The target is a four-helix bundle protein from Bacteroidota, and the sequence used here may be just one domain of it.

Target sequence: MHNYQELKIWQEGRKLVKEIYLISAGFPKEEMYGLTSQIRRAAVSVPSNIAEETGRASDVEFQRFLDFALGSLFELETQTILANDLEYLKTEDFERVSLMIKSLIKMIVKFKSIL

The binder is a helical minibinder of 94 residues, starting as: MSLEEILIELNRFAVEWISKFKKYAEEKGDKKQLKIVRRLETLISEARKRLPPESYIRVLVTLLTILMEVLGFGASDETKKKFEEFFKVYEELA

Computed backbone of the complex, before any changes:
Amino acid sequence: MHNYQELKIWQEGRKLVKEIYLISAGFPKEEMYGLTSQIRRAAVSVPSNIAEETGRASDVEFQRFLDFALGSLFELETQTILANDLEYLKTEDFERVSLMIKSLIKMIVKFKSIL
Amino acid sequence: MSLEEILIELNRFAVEWISKFKKYAEEKGDKKQLKIVRRLETLISEARKRLPPESYIRVLVTLLTILMEVLGFGASDETKKKFEEFFKVYEELA
Repeated sequence: MHNYQELKIWQEGRKLVKEIYLISAGFPKEEMYGLTSQIRRAAVSVPSNIAEETGRASDVEFQRFLDFALGSLFELETQTILANDLEYLKTEDFERVSLMIKSLIKMIVKFKSIL
Repeated sequence: MSLEEILIELNRFAVEWISKFKKYAEEKGDKKQLKIVRRLETLISEARKRLPPESYIRVLVTLLTILMEVLGFGASDETKKKFEEFFKVYEELA
């Protein structure tokens, strides 16, 4: 089992967290405990679940945590799409983050397929 | 209510809401909203394809909660009541 910090999917998840914190800092203050908090929690869950690995004998459990990470990514995509509809995001920021999310989903799906 | 029954009802509810959202956007000729609807449709299709049922249910709950509570999008009182009843049952099973 590799150190999770060496995993590309974890590294990209970390970059996504940073981007989400930056773009959500511009959300209206009334969202601090609503959408802002929720989107940040979903983003952090991605690398956190990837880091939840067990030994080689527990590949089934690793598959399950990767499914949790995927779930968090789809949740994050939902929140990002709707934040764009609310006009909380610049178009450039939305498109950039959307591509990061979609890329990471594809990477995790591929990673799961070789386990 | 079983996990399978919850999934079926949540799927039905999500399809109904997305359809209403799409119809509303079409009637207003809102190209921006139509793009949002198409992105949501793609998201749901991919989530269903790639996730086990319990993770997919979480995505559906997230979507419906945001549509109802954050956006305040167009749900009748009857629809809101059905969602609240369904969500209560889901919480009891989880």

The site lies mostly along one target helix, where L70, F74, I81, L82 and L86 offer hydrophobic surface among the acidic D67, E75, E77 and D85. The binder initially meets it with helices 2 and 3 and the loop between them. All structures here are computed, and every effect on binding is a judgment from a model's assessment of the interface, with nothing measured. Mutations are always in the binder, and each design is built on and compared with the template, meaning the best design so far.

The first design is R39->E + R58->L. Binder R39 lies against target I81 and F94 and pairs with E95, close to the like-charged K102, while R58 forms a salt bridge with target E75. The change is predicted to be strongly deleterious, and the starting sequence remains the template. The model cannot place this binder reliably. Removing both positive charges and adding a negative one probably suits this acidic surface poorly.

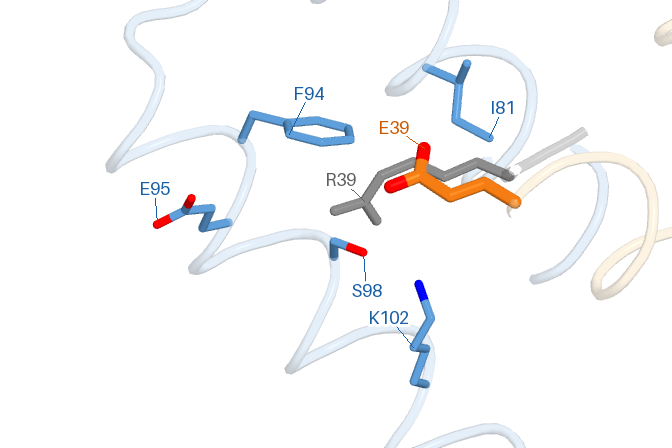
R39->E near target I81, F94, E95 and K102, with the old side chain in gray, the new one in orange and target residues in blue. These views use one predicted model apiece and draw its polar contacts as dashes; the text follows the consensus of the predictions, so the two can differ.

Next is V70->I + Y90->K. V70 rests on target L86, and Y90, in helix 4, has no consistent contact. This pair is predicted to be beneficial and becomes the template. I70 still meets L86, and K90 just reaches target E75. An extra methylene against the leucine could help, as could a positive charge near the glutamate, but the two cannot be separated here.

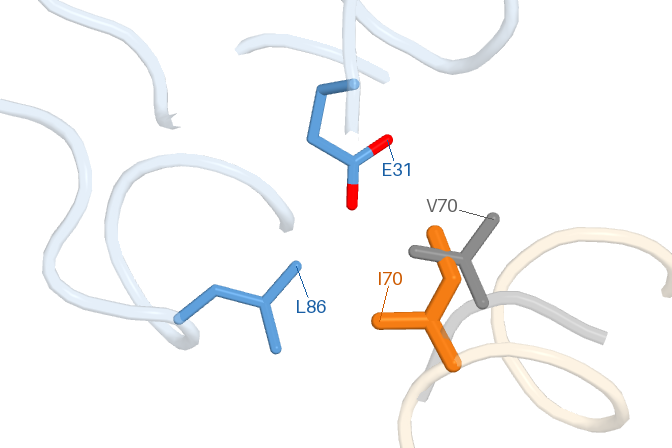
V70->I with target E31 and L86.

In S55->T + R58->K, the serine grazes target D67, F68 and G71, and the arginine is the partner of target E75. The prediction is deleterious, so neither is kept. T55 makes the same faint contacts, K58 only brushes E75, and binder L40 loses target I81. The lost salt bridge may contribute, or a beta-branched threonine may sit less comfortably in this helix.

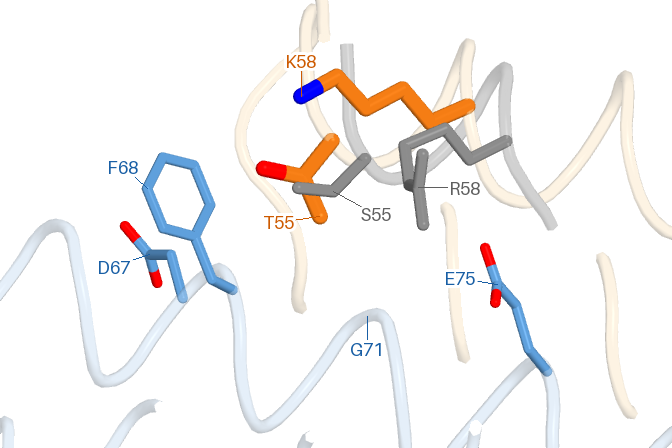
S55->T + R58->K with target D67, F68, G71 and E75.

L43->M + E46->D alters helix 2, where L43 sits against target E77 and T78 and E46 lies along F74. Together they are predicted to be deleterious, and the template stands. No dependable binding arrangement emerges, so the explanation is tentative: methionine is more flexible than leucine, and aspartate has less aliphatic chain than glutamate to lay on an aromatic ring.

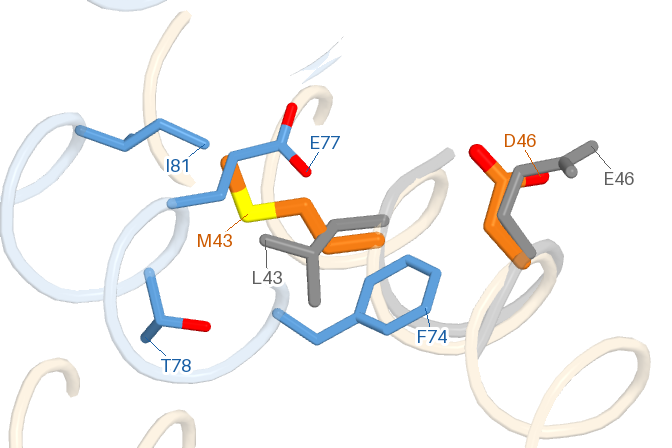
L43->M + E46->D laid onto the earlier design's pose, with target F74, E77, T78 and I81.

R58->K + E69->R again changes the arginine paired with target E75, along with a glutamate that has no regular partner. A strongly beneficial effect is predicted, and this is the new template. R69 forms a salt bridge with target E31 and I70 gains L82, although K58 hardly reaches E75 and binder K32 and L71 lose target E87 and L86. Since R58->K also appeared in a deleterious design, the charge reversal at 69 is the likelier source of the gain, though it is never tested alone.

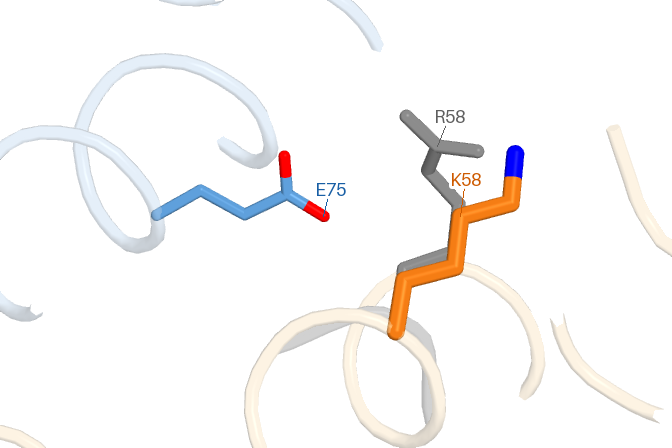
R58->K with target E75.

A94->Q changes only the binder's last residue, which has no lasting contact with the target. It is predicted to be beneficial and is carried forward. Q94 lightly touches target R41. A longer, polar side chain can plausibly reach an arginine that alanine cannot, extending the edge of the interface.

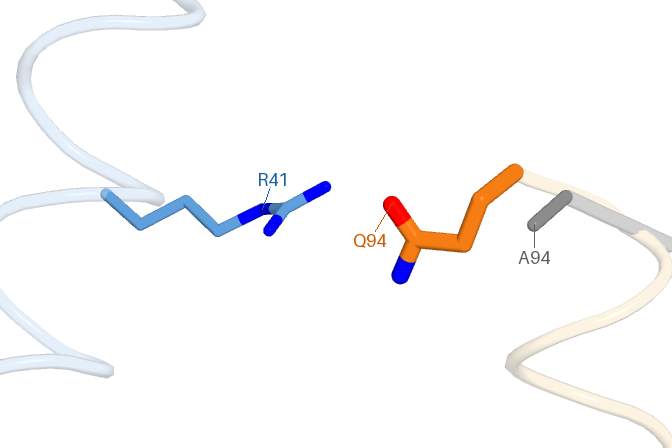
A94->Q with target R41.

Then comes L43->I + L51->V. In the current template L43 contacts target F74, E77 and T78, and the loop residue L51 covers L70, G71 and F74. The model predicts a benefit, so both join the template. I43 keeps F74 and E77, and V51 keeps the leucine's partners. Binder P52 gains target F68, V59 gains E75, and R39 gives up F94 and E95 for I81. Compact, branched side chains may let the binder settle more snugly around F74.

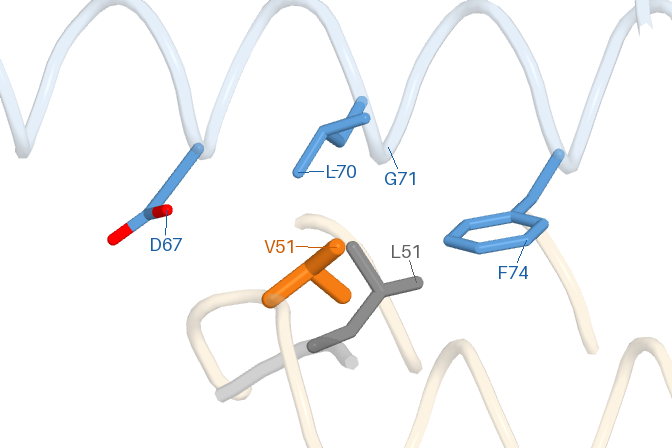
L51->V with target D67, L70, G71 and F74.

L63->F + K90->M replaces a leucine resting on target T78 and a lysine that by now hydrogen-bonds to target Q38 and pairs with E75. The result is predicted to be strongly deleterious and is discarded. F63 only skims T78, M90 has no stable partner, and binder Q33 and I36 lose target D85 and I81. Methionine cannot reproduce the lysine's polar interactions, and the phenyl ring may be too bulky for its place.

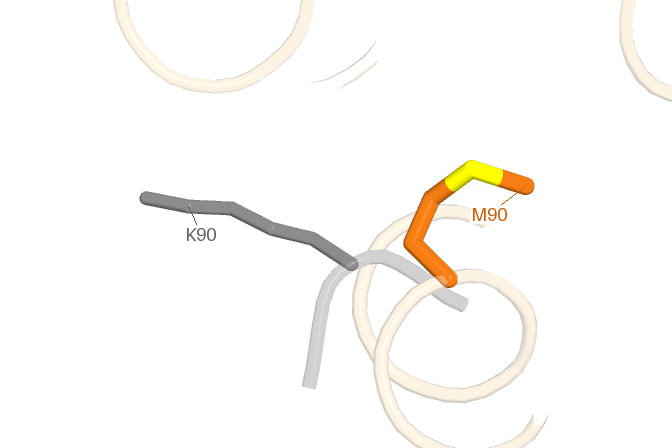
K90->M, with the old binder laid onto the new pose and no target residue near enough to draw.

With A47->S + I70->L, the residues changed are an alanine against target F74 and an isoleucine against D85 and L86. This is predicted to be deleterious, leaving the template as it is. S47 stays on F74, but L70 makes only glancing contact with L82 and D85, and binder Q33 loses D85. Leucine's different branching may miss L86, while a hydroxyl is probably a poorer neighbor for the ring.

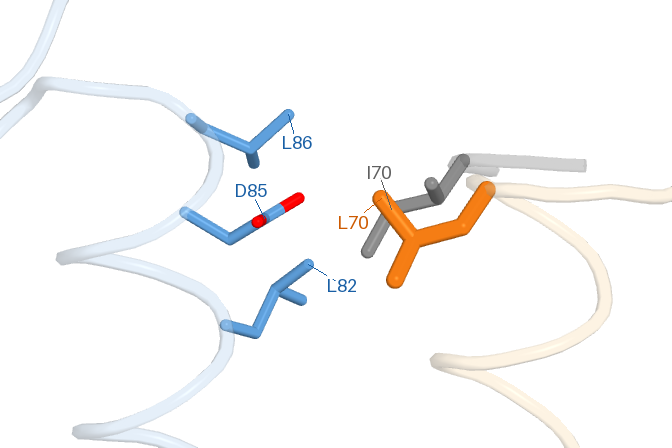
I70->L with target L82, D85 and L86.

L71->F + L93->M involves two leucines that do not consistently touch the target in this template. The predicted effect is strongly deleterious, and both leucines stay. The new residues find no partners either, while contacts shift elsewhere, including the loss of binder Q33 from target D85. Direct contacts do not explain this result, though disturbed packing within the binder is a possibility.

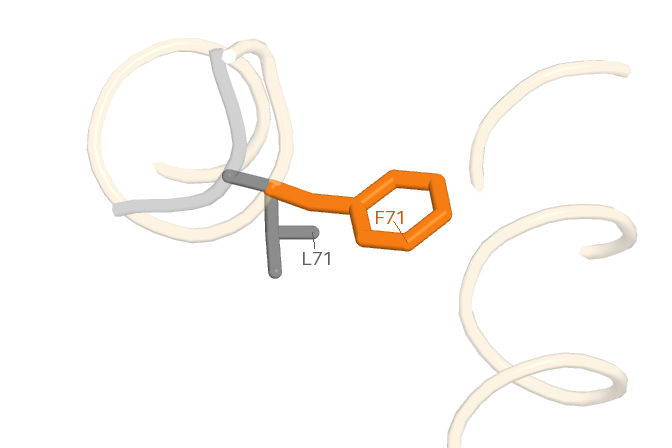
L71->F, with no target residue close enough to be drawn.

In Q33->K + I66->A, Q33 hydrogen-bonds to target D85, and I66 lies against Q79 and L82. The combination is predicted to be neutral and is not adopted. K33 forms a salt bridge with D85, A66 retains only L82, and binder R69 picks up L82 as I70 loses L86. The new charge pair may offset the reduced packing, or both changes may matter little.

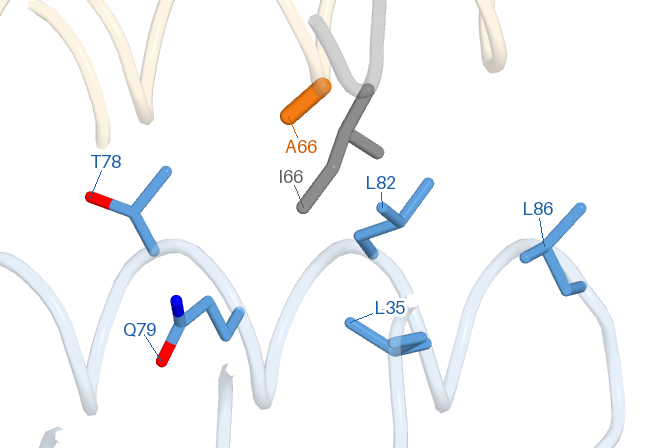
I66->A with target L35, T78, Q79, L82 and L86.

For R39->M + P52->H, the arginine now pairs with target E77 and lies on I81, still near K102, while the proline meets D67 and F68. The outcome is predicted to be deleterious, and the template is unchanged. M39 contacts I81 and F94, H52 keeps only D67, and binder Q33 loses D85. Relief from the nearby positive charge apparently fails to compensate for losing the salt bridge, the proline's hold on the loop, or both.

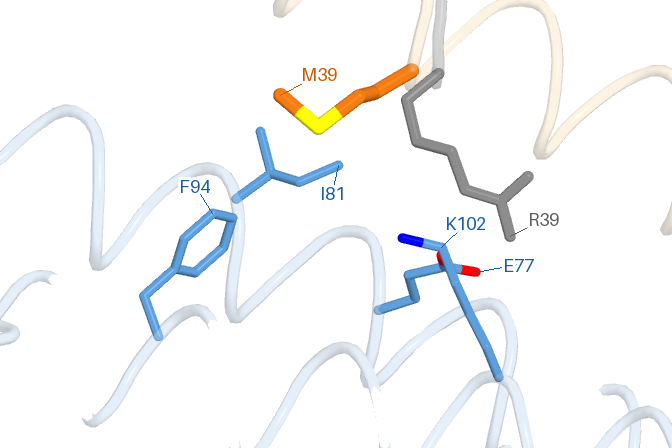
R39->M with target E77, I81, F94 and K102.

L40->F + L67->A changes two leucines at the fringe of the contact, L40 grazing target T78 and L82, and L67 grazing L82. It is predicted to be strongly deleterious and is dropped. F40 does settle against T78 and I81, but A67 falls out of reach, and binder V59 and T62 lose their packing with target E75. These leucines may support the binder's own helices, so added target contact need not mean a better fit.

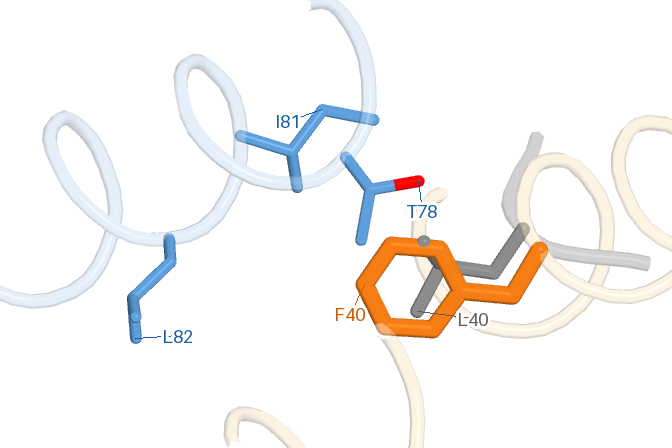
L40->F with target T78, I81 and L82.

Q33->H + E91->W replaces the hydrogen-bond partner of target D85 and a glutamate that forms a salt bridge with target R41. The prediction is strongly deleterious, so the template holds. H33 has only slight contact with D85, W91 has no persistent partner, and binder I70 and F87 lose target L86 and Q38. Polar anchors in separate parts of the site seem to weaken together.

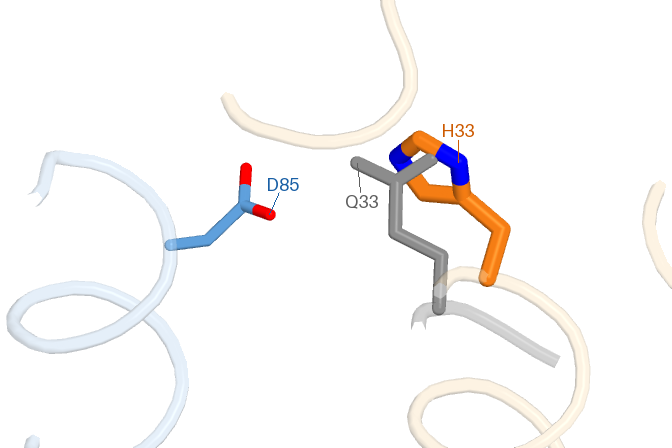
Q33->H with target D85.

E91->M changes that partner of target R41 by itself. It is predicted to be deleterious and is not retained. M91 makes no regular contact, and binder Q33 and I66 lose target D85 and Q79. Methionine is similar in length to glutamate but uncharged, which suggests that the charge matters and helps position the binder as a whole.

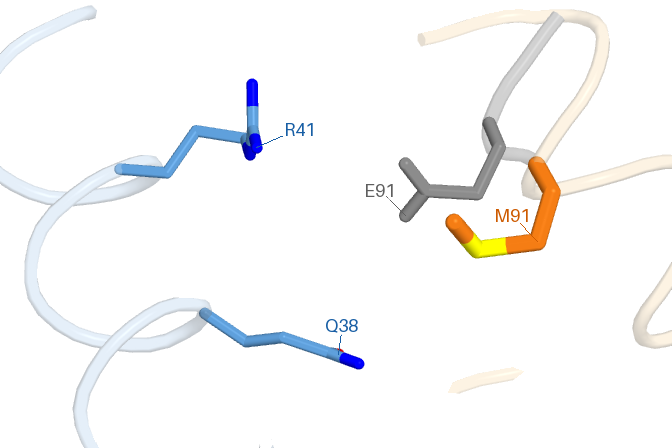
E91->M with target Q38 and R41.

In L40->S + E46->M, the leucine lightly touches target T78 and L82, and the glutamate lies along F74. The model calls this strongly deleterious, and neither mutation is kept. M46 still meets F74, but S40 leaves the interface, and binder Q33 and I36 lose target D85 and I81. Both larger and smaller residues at 40 have now appeared in poor designs, hinting that leucine's size fits, though each came with another mutation.

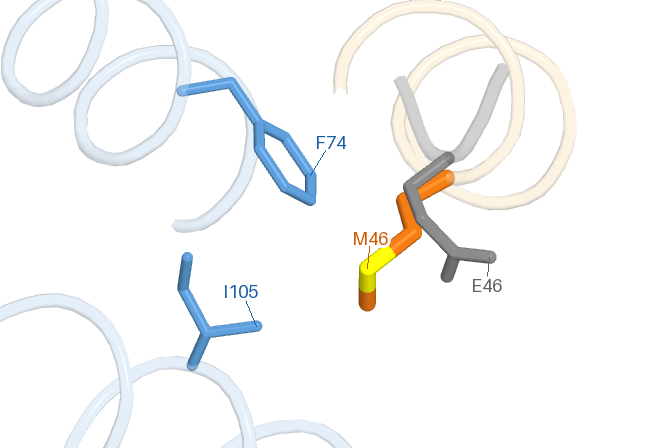
E46->M with target F74 and I105.

Q33->N + E91->Y returns to the partners of target D85 and R41. A strongly deleterious effect is predicted, with no change of template. N33 scarcely reaches D85, Y91 finds no steady partner, and binder I70 and F87 lose target L86 and Q38. Asparagine keeps the amide but is a methylene shorter, so reach probably matters at 33, and tyrosine cannot supply the charge at 91.

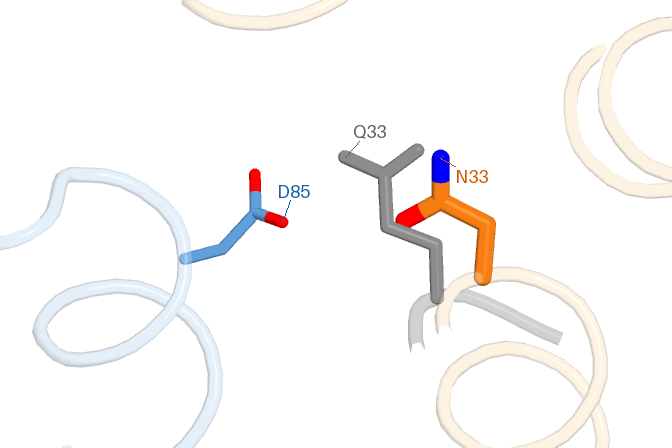
Q33->N with target D85.

A47->E + L67->K introduces charges in place of the alanine on target F74 and the leucine that brushes L82. This is predicted to be strongly deleterious and is set aside. The model finds no trustworthy placement for the binder. Burying charged groups beside these hydrophobic residues would be costly, which is a plausible cause.

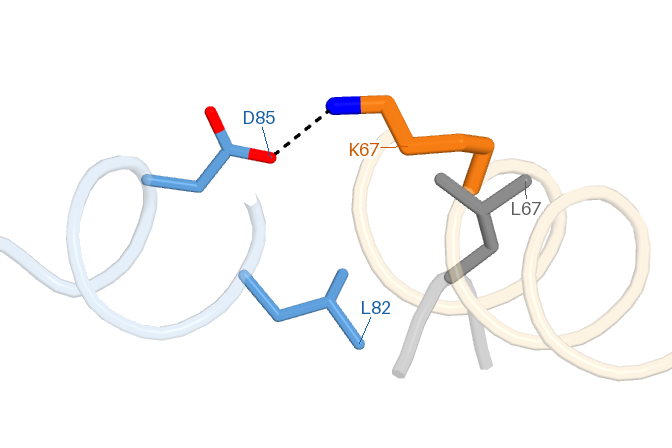
L67->K with target L82 and D85.

The best design overall carries L43->I + L51->V + R58->K + E69->R + V70->I + Y90->K + A94->Q. It is predicted to be a large improvement on the start, with a confidently modelled interface.

Final sequence: MSLEEILIELNRFAVEWISKFKKYAEEKGDKKQLKIVRRLETIISEARKRVPPESYIKVLVTLLTILMRILGFGASDETKKKFEEFFKVKEELQ

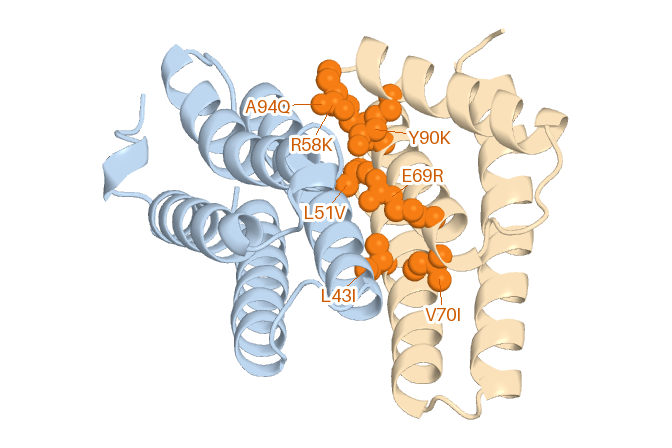
The whole final complex, with the target in pale blue, the binder in pale orange and side chains that differ from the start as orange spheres.

For this target, the predictions favor compact nonpolar residues at the center of the interface: binder I43, A47, V51 and V59 around target F74, P52 against F68, L63 on T78, and I70 on L86. Around them they favor complementary polar groups, with binder R39 at target E77, R69 at E31, K90 at Q38 and E75, and T62 hydrogen-bonded to E75. Target R41 is met by binder E91 and Q94, the positions with direct support from single mutations. Binder position 33 seems to need a long hydrogen-bond donor for target D85, either glutamine or perhaps lysine.

The predictions argue against removing the charge at binder 91. Less directly, since these changes came in pairs, they disfavor stripping the charges at 39 and 90, putting polar or charged groups at 47, and replacing leucines 40, 63, 67, 71 and 93, even where those make little contact with the target.